# Side-chain substitutions in a minibinder against an Azospirillaceae response regulatory domain

The starting design was an 84-residue minibinder modelled against a response regulatory domain-containing protein from Azospirillaceae. It laid its first helix and two strands across a mostly helical patch of the target. All structures and binding effects described here were predicted by computation, and none was measured.

Target sequence: MNILLVEDEALIAMEQQLYLEEAGHSVTGPATHAAAALTMAASRRHDLALVDVHLARDTNGIMVARELTGMGVPCLFVTSHPEEAQASGYGLGCLIKPFSQEELTRSVELALEIAAGRQAALAPASAPPRNLLLFG

Starting design: MLTVKPSELDESEIHLDNILRHLKPDGAKAIKAAFSLLRTAAKAGLHGVEIVEVFKARTKRGKNLEMEFRLEPSGKVVISADLN

Predicted complex (target, then binder):
Amino acid sequence: MNILLVEDEALIAMEQQLYLEEAGHSVTGPATHAAAALTMAASRRHDLALVDVHLARDTNGIMVARELTGMGVPCLFVTSHPEEAQASGYGLGCLIKPFSQEELTRSVELALEIAAGRQAALAPASAPPRNLLLFG
Amino acid sequence: MLTVKPSELDESEIHLDNILRHLKPDGAKAIKAAFSLLRTAAKAGLHGVEIVEVFKARTKRGKNLEMEFRLEPSGKVVISADLN
């Protein structure tokens, strides 16, 4: 699957890229601000964007997710404080920091299933990660 | 290329440690030592000099990682990372 990574911290972005690529995904980015994210989103098809809510001072991750959603790219937020993301009305859900490699990988797989239109009633019985808050 | 503030270097080290667990030991040890030295210099307020450390390492799964740690004369820390 093709994942757009929107994250302005170098080591956080590298860590997430390593986790996602080890799970077999292709990663575009990291995009550190809105213009970069939108340019990268337009350059190729993406199945999901992983969007940090708090980016550099001139970029709001919720605004980025709004624009990406309008382009047809489903979004999963990343944040320590999910309340702003949940209230926004955008995105499939929120992965709450801190999280492990397994929690990131599993959350992305679930988000990709939802974005593909799979019914929750047909999903495997395995529990979602504790850190994953899906929006309803 | 991403910028890290000196006050954020302790949090950055947590993420670095997570990355290093995916590298072969000798490369991971070298990168950790270099980051620790750069963190010490940055927290001490070192300015007016440039320190650059560039590393190439392999992940345990065979991918190539390149990382550059830079302390700029302003005292700003810049980290670049690439994985292929």

The patch had a hydrophobic centre, formed by target Leu11, Met14 and Leu18, with acidic residues around it. Binder Ile19 touched all three, while Leu16, Leu65, Met67, Ile79, Ala81 and Leu83 added nonpolar contacts. Binder His15 and Asn18 hydrogen-bonded to target Glu15, and binder Lys63 formed a salt bridge with target Glu21.

## 1. p.His15Thr

The first candidate carried p.His15Thr in the binder's first helix, and the predicted effect was strongly negative. Histidine had rested against target Leu11 and Ile12 while hydrogen-bonding to Glu15. With threonine, the binder could not be placed reliably, perhaps because the short, branched side chain could not span these partners. The starting design remained the running best.

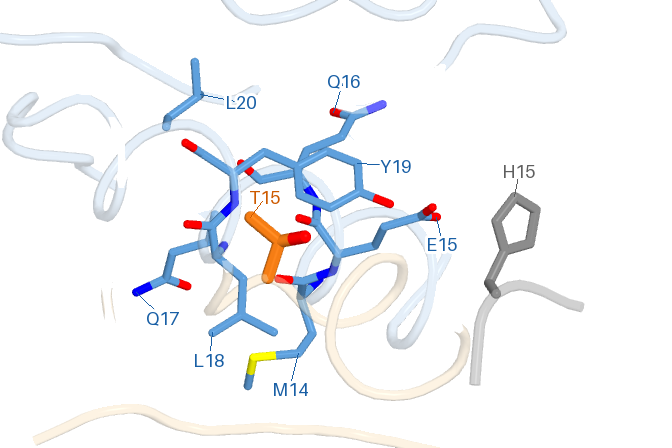
The p.His15Thr variant is laid onto the earlier design's pose, with the old side chain gray, the new one orange and target Met14 through Leu20 blue. Throughout, dashed lines are the polar contacts of just the one model drawn; the text counts only contacts that most of the models share.

## 2. p.Leu83Lys

In the third strand, p.Leu83Lys had a neutral predicted effect and was not kept. Lysine retained leucine's contacts with target Met14, Gln17 and Leu18 and added a salt bridge to Glu21. However, binder Lys63 lost its own bridge to that glutamate, and binder Met67 lost contact with target Leu11. One ion pair seems simply to have replaced another.

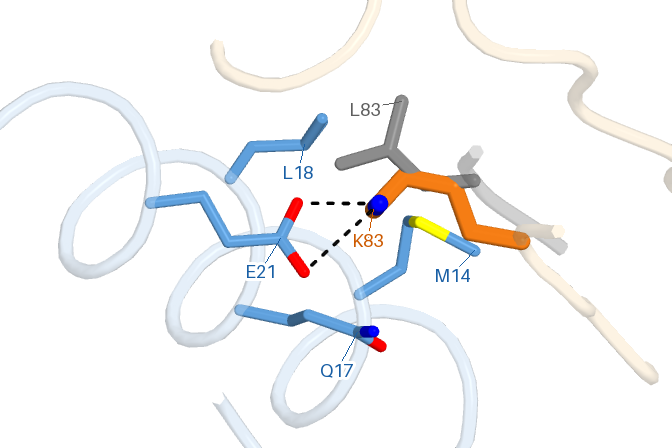
The p.Leu83Lys substitution is shown with target Met14, Gln17, Leu18 and Glu21.

## 3. p.Ile19Tyr

For p.Ile19Tyr, in the first helix, the predicted effect was strongly negative. Isoleucine had nestled among target Leu11, Met14, Glu15 and Leu18, whereas the tyrosine candidate yielded no trustworthy arrangement of the complex. A large, rigid ring probably fitted this central site poorly, and Ile19 stayed.

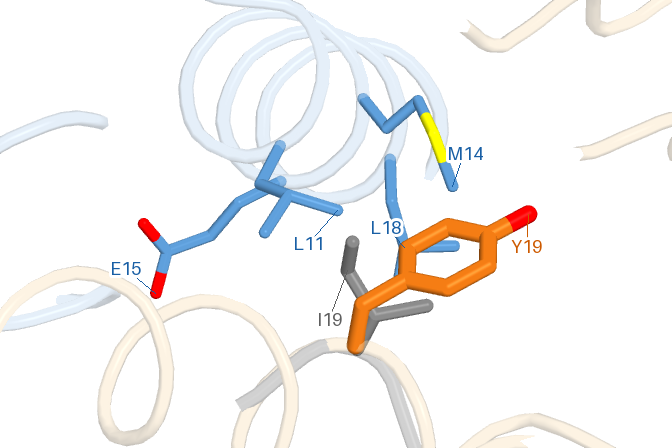
Target Leu11, Met14, Glu15 and Leu18 are drawn around p.Ile19Tyr.

## 4. p.His22Phe

Further along that helix, p.His22Phe had a positive predicted effect and became the running best. Histidine had touched target Tyr19 and hydrogen-bonded to Glu22. Phenylalanine gave up the bond but lay against Leu18, Tyr19 and Glu22. Extending the nonpolar contact to Leu18 apparently outweighed both that loss and the loss of binder Leu83's contact with target Met14.

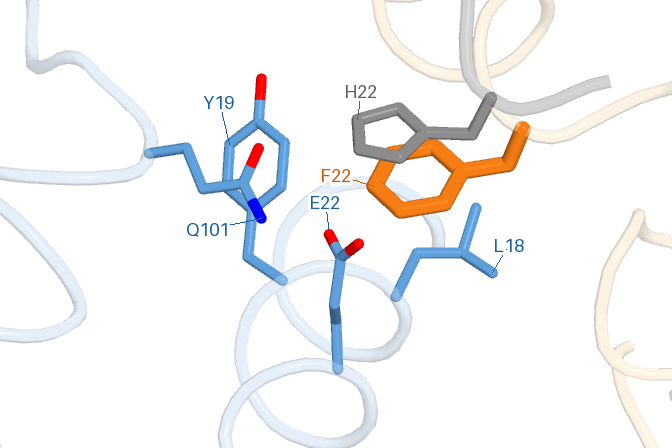
The p.His22Phe substitution appears with target Leu18, Tyr19, Glu22 and Gln101.

## 5. p.Leu65Val

Adding p.Leu65Val in the second strand gave a positive predicted effect, and it was carried forward. Both side chains touched target Met14. Elsewhere, binder Leu2 gained contact with target Ala10, and binder Leu83 again reached target Met14. A smaller residue may have let the surfaces settle together more comfortably.

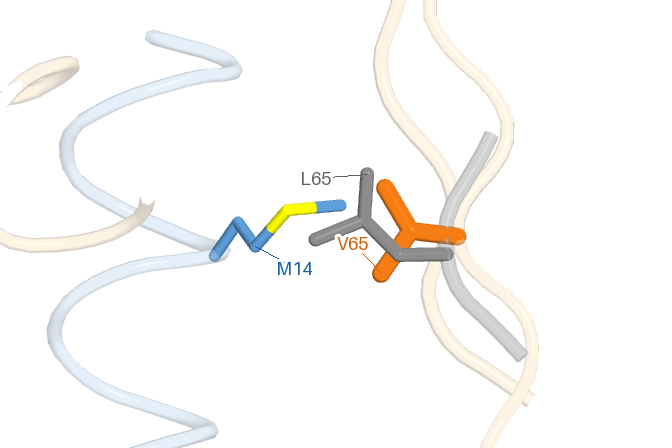
Target Met14 is shown beside p.Leu65Val.

## 6. p.Leu2Gln

The predicted effect of p.Leu2Gln, in the binder's N-terminal loop, was positive, so Gln2 joined Phe22 and Val65 in the running best. Leucine had leaned on target Glu9 and Ala10. Glutamine kept the Glu9 contact and hydrogen-bonded to the Ala10 backbone, although binder Met67 lost contact with target Leu11. A polar side chain plausibly suited this acidic edge better.

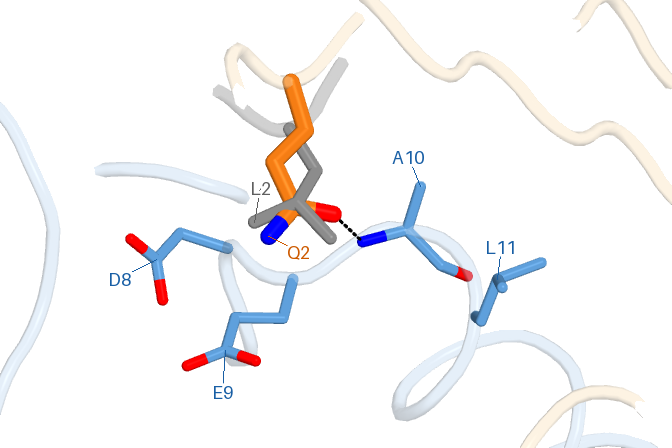
The p.Leu2Gln substitution is shown with target Asp8, Glu9, Ala10 and Leu11.

## 7. p.Arg61His

The loop substitution p.Arg61His was predicted to be neutral and was set aside. In the running best, arginine formed a salt bridge with target Glu22, which the shorter histidine only grazed. The bridge may have been worth little, as is common for ion pairs exposed to water.

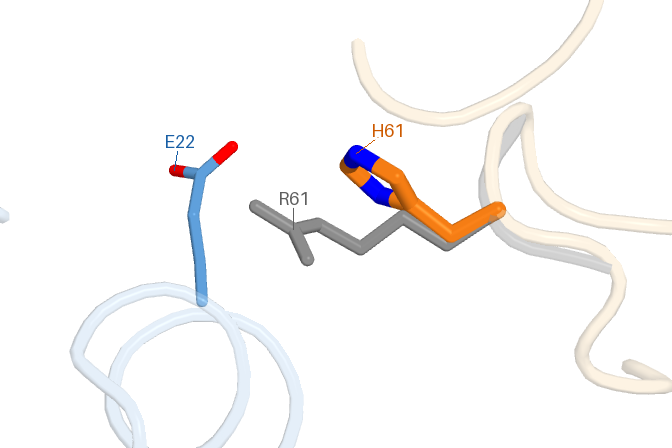
Target Glu22 is drawn with p.Arg61His.

## 8. p.Lys63Tyr

With p.Lys63Tyr in the second strand, the predicted effect was strongly negative, and lysine was retained. The substitution removed the charge that had paired with target Glu21, and no dependable placement of the binder emerged. This suggested that Glu21 needed a cationic partner, which Lys83 had supplied in candidate 2, though tyrosine's bulk could also have mattered.

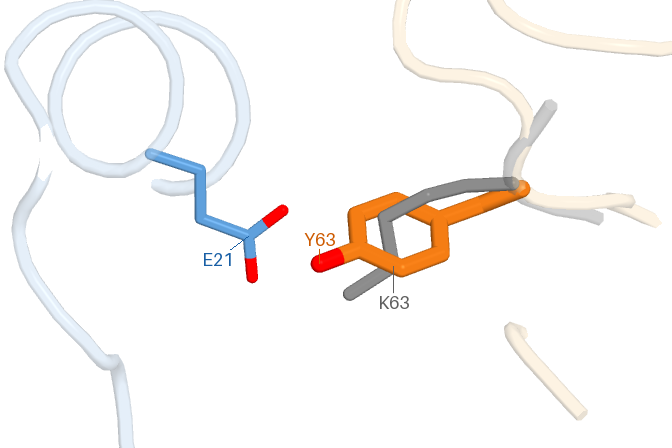
The p.Lys63Tyr variant is laid onto the earlier design's pose, with target Glu21 drawn.

## 9. p.Val65Ala

Trimming the second strand's position 65 further, p.Val65Ala had a neutral predicted effect, so valine stayed. Alanine still touched target Met14. Taken with candidate 5, this implied that being smaller than leucine mattered more than having valine's particular shape.

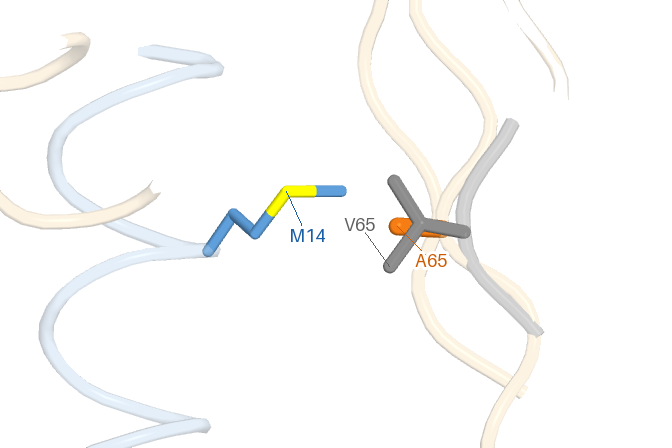
The p.Val65Ala substitution appears beside target Met14.

## 10. p.Ala81Phe

On the third strand, p.Ala81Phe produced a strongly negative predicted effect and was dropped. Alanine had sat against target Ala10 and Met14. Phenylalanine also reached target Ala13 and Pro30, and binder Gln2 gained packing against target Ala10. These added contacts did not explain the result, but the ring may have crowded a closely fitting spot.

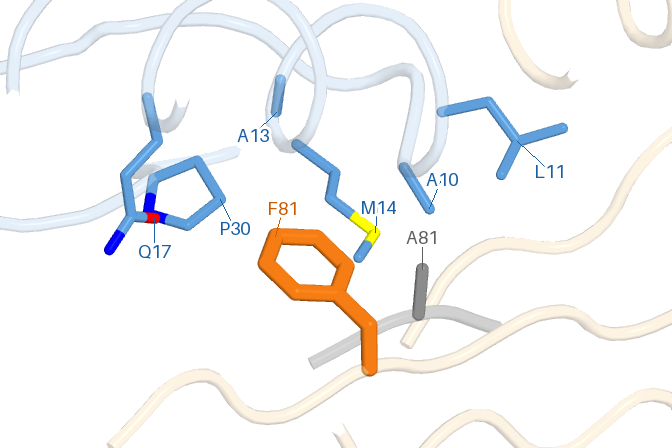
The view of p.Ala81Phe includes target Ala10, Ala13, Met14 and Pro30.

## 11. p.Leu83Ile

The predicted effect of p.Leu83Ile, in the third strand, was neutral, leaving the running best unchanged. Leucine at this stage touched target Gln17 and Leu18, and isoleucine added Met14. Since lysine had also been tolerated, the position seemed to accept various side chains with a stretch of hydrocarbon.

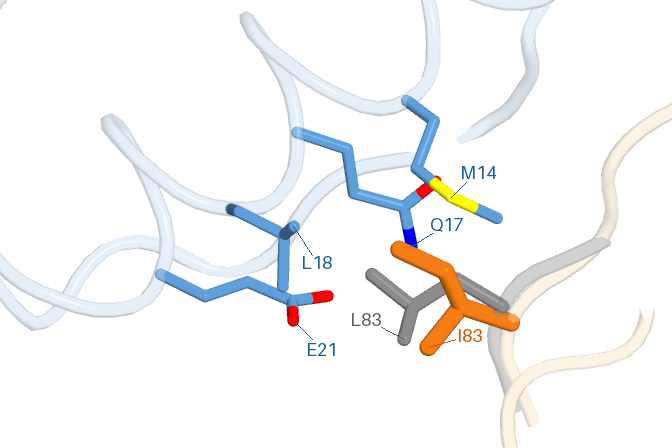
Target Met14, Gln17, Leu18 and Glu21 are shown around p.Leu83Ile.

## 12. p.Asp82Leu

Next door, p.Asp82Leu was neutral in prediction and was not adopted. Aspartate and leucine each only brushed target Met14. Side chains alternate sides along a strand, so this one probably pointed away from the surface that binder residues 81 and 83 faced.

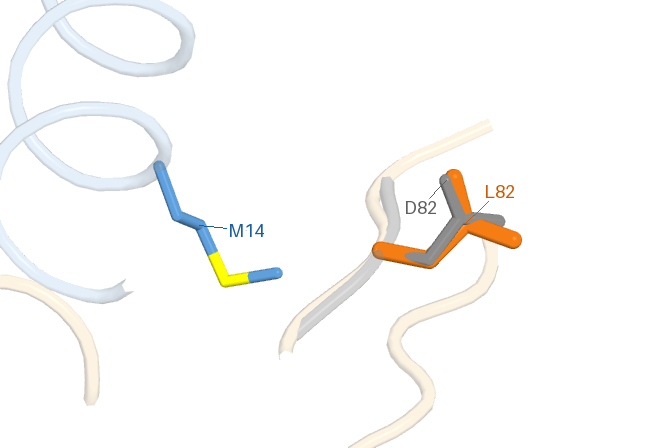
The p.Asp82Leu substitution is drawn with target Met14.

## 13. p.Ile19Trp

Back in the first helix, p.Ile19Trp had a strongly negative predicted effect, and isoleucine stayed. Tryptophan touched the same target residues, Leu11, Met14, Glu15 and Leu18. However, binder His15 lost its packing against target Glu15, and binder Ala81 lost contact with target Ala10. As with tyrosine, excess bulk was the likely cause, here apparently disturbing other parts of the interface.

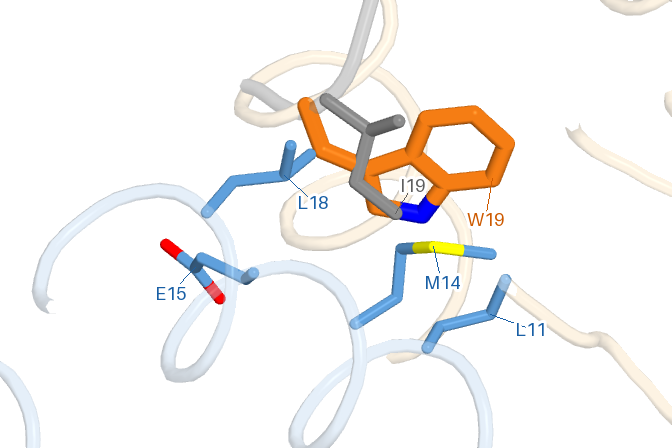
The p.Ile19Trp substitution is shown among target Leu11, Met14, Glu15 and Leu18.

## 14. p.Gln2Lys

In the N-terminal loop, the predicted effect of p.Gln2Lys was neutral, and glutamine was kept. Lysine traded the hydrogen bond to the target's Ala10 backbone for contacts and salt bridges with Asp8 and Glu9. These appeared to be comparable ways of engaging the polar edge.

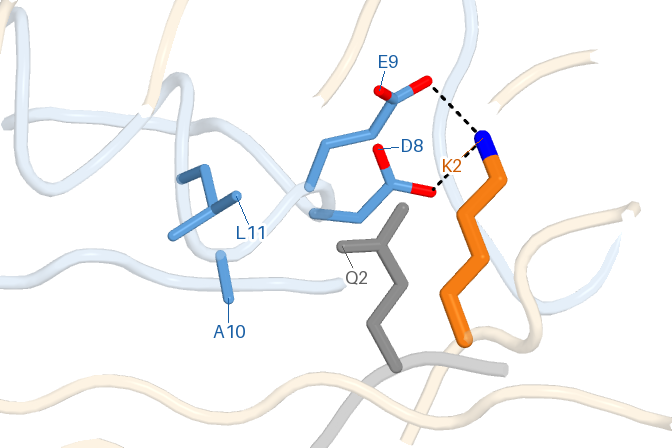
Target Asp8, Glu9, Ala10 and Leu11 accompany p.Gln2Lys.

## 15. p.Glu66Gln

The second-strand substitution p.Glu66Gln made no appreciable predicted difference and was left out. Both residues had only glancing contact with target Met14. Removing a negative charge can help against an acidic target, but this one was probably too peripheral to matter.

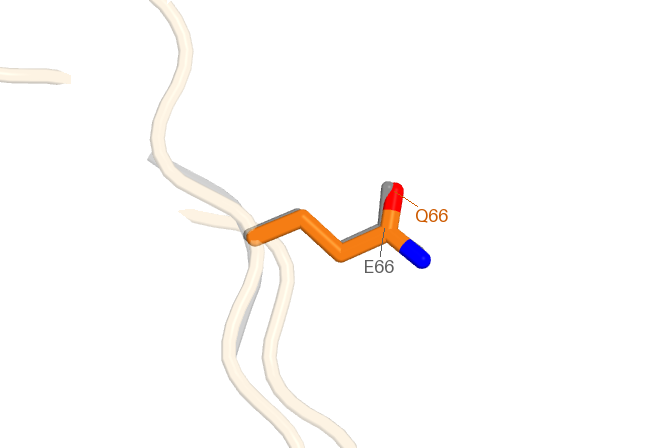
The p.Glu66Gln substitution is shown with no target residue close enough to draw.

## 16. p.Arg61Asn

For the loop substitution p.Arg61Asn, the predicted effect was neutral, and arginine remained. Asparagine lost the salt bridge to target Glu22 and made no persistent contact in its place. Like histidine before it, this suggested that the bridge was dispensable.

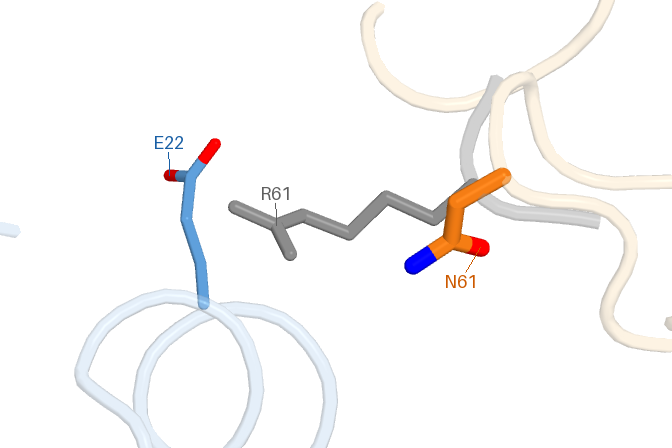
Target Glu22 is shown with p.Arg61Asn.

## 17. p.Ala33Glu

In the second helix, p.Ala33Glu had a neutral predicted effect and was not carried forward. Neither side chain consistently reached the target, which probably explains why the added charge was tolerated. Binder Met67 regained contact with target Leu11, without evident benefit.

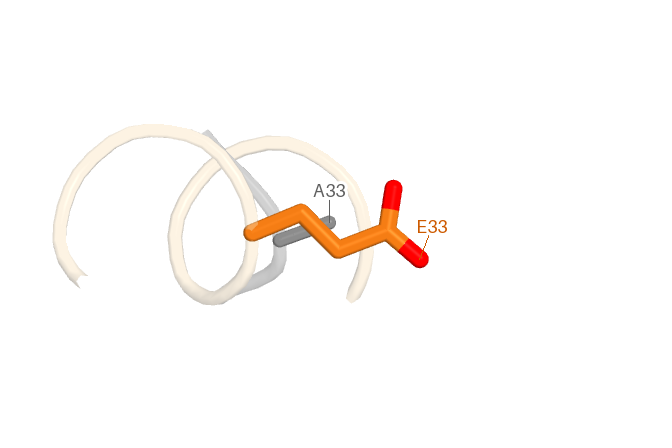
The p.Ala33Glu substitution appears with no target residue near enough to draw.

## The best design and what the target favors

Candidate 6 was the overall best, combining p.Leu2Gln, p.His22Phe and p.Leu65Val. Its predicted advantage over the starting design was large, and its interface was modelled with confidence.

Final design: MQTVKPSELDESEIHLDNILRFLKPDGAKAIKAAFSLLRTAAKAGLHGVEIVEVFKARTKRGKNVEMEFRLEPSGKVVISADLN

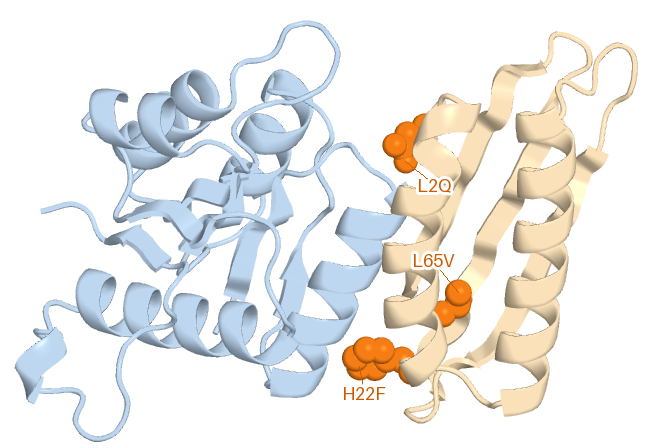
The whole final complex is shown with the target pale blue, the binder pale orange and the side chains that differ from the start as orange spheres.

The predictions favored a close nonpolar fit over target Leu11, Met14 and Leu18. On the binder, that meant isoleucine at 19, phenylalanine at 22, valine or alanine at 65 and alanine at 81, while 83 accepted leucine, isoleucine or lysine. Around this centre, they favored polar partners: binder His15 for target Glu15 (alongside the untested Asn18), binder Lys63 for target Glu21, and glutamine or lysine at binder position 2 near target Glu9. Binder positions 33, 61, 66 and 82 were indifferent to the substitutions tried. The changes to avoid, by these predictions, were large aromatic rings at 19 or 81, shortening His15 to threonine, and exchanging the charge of Lys63 for tyrosine.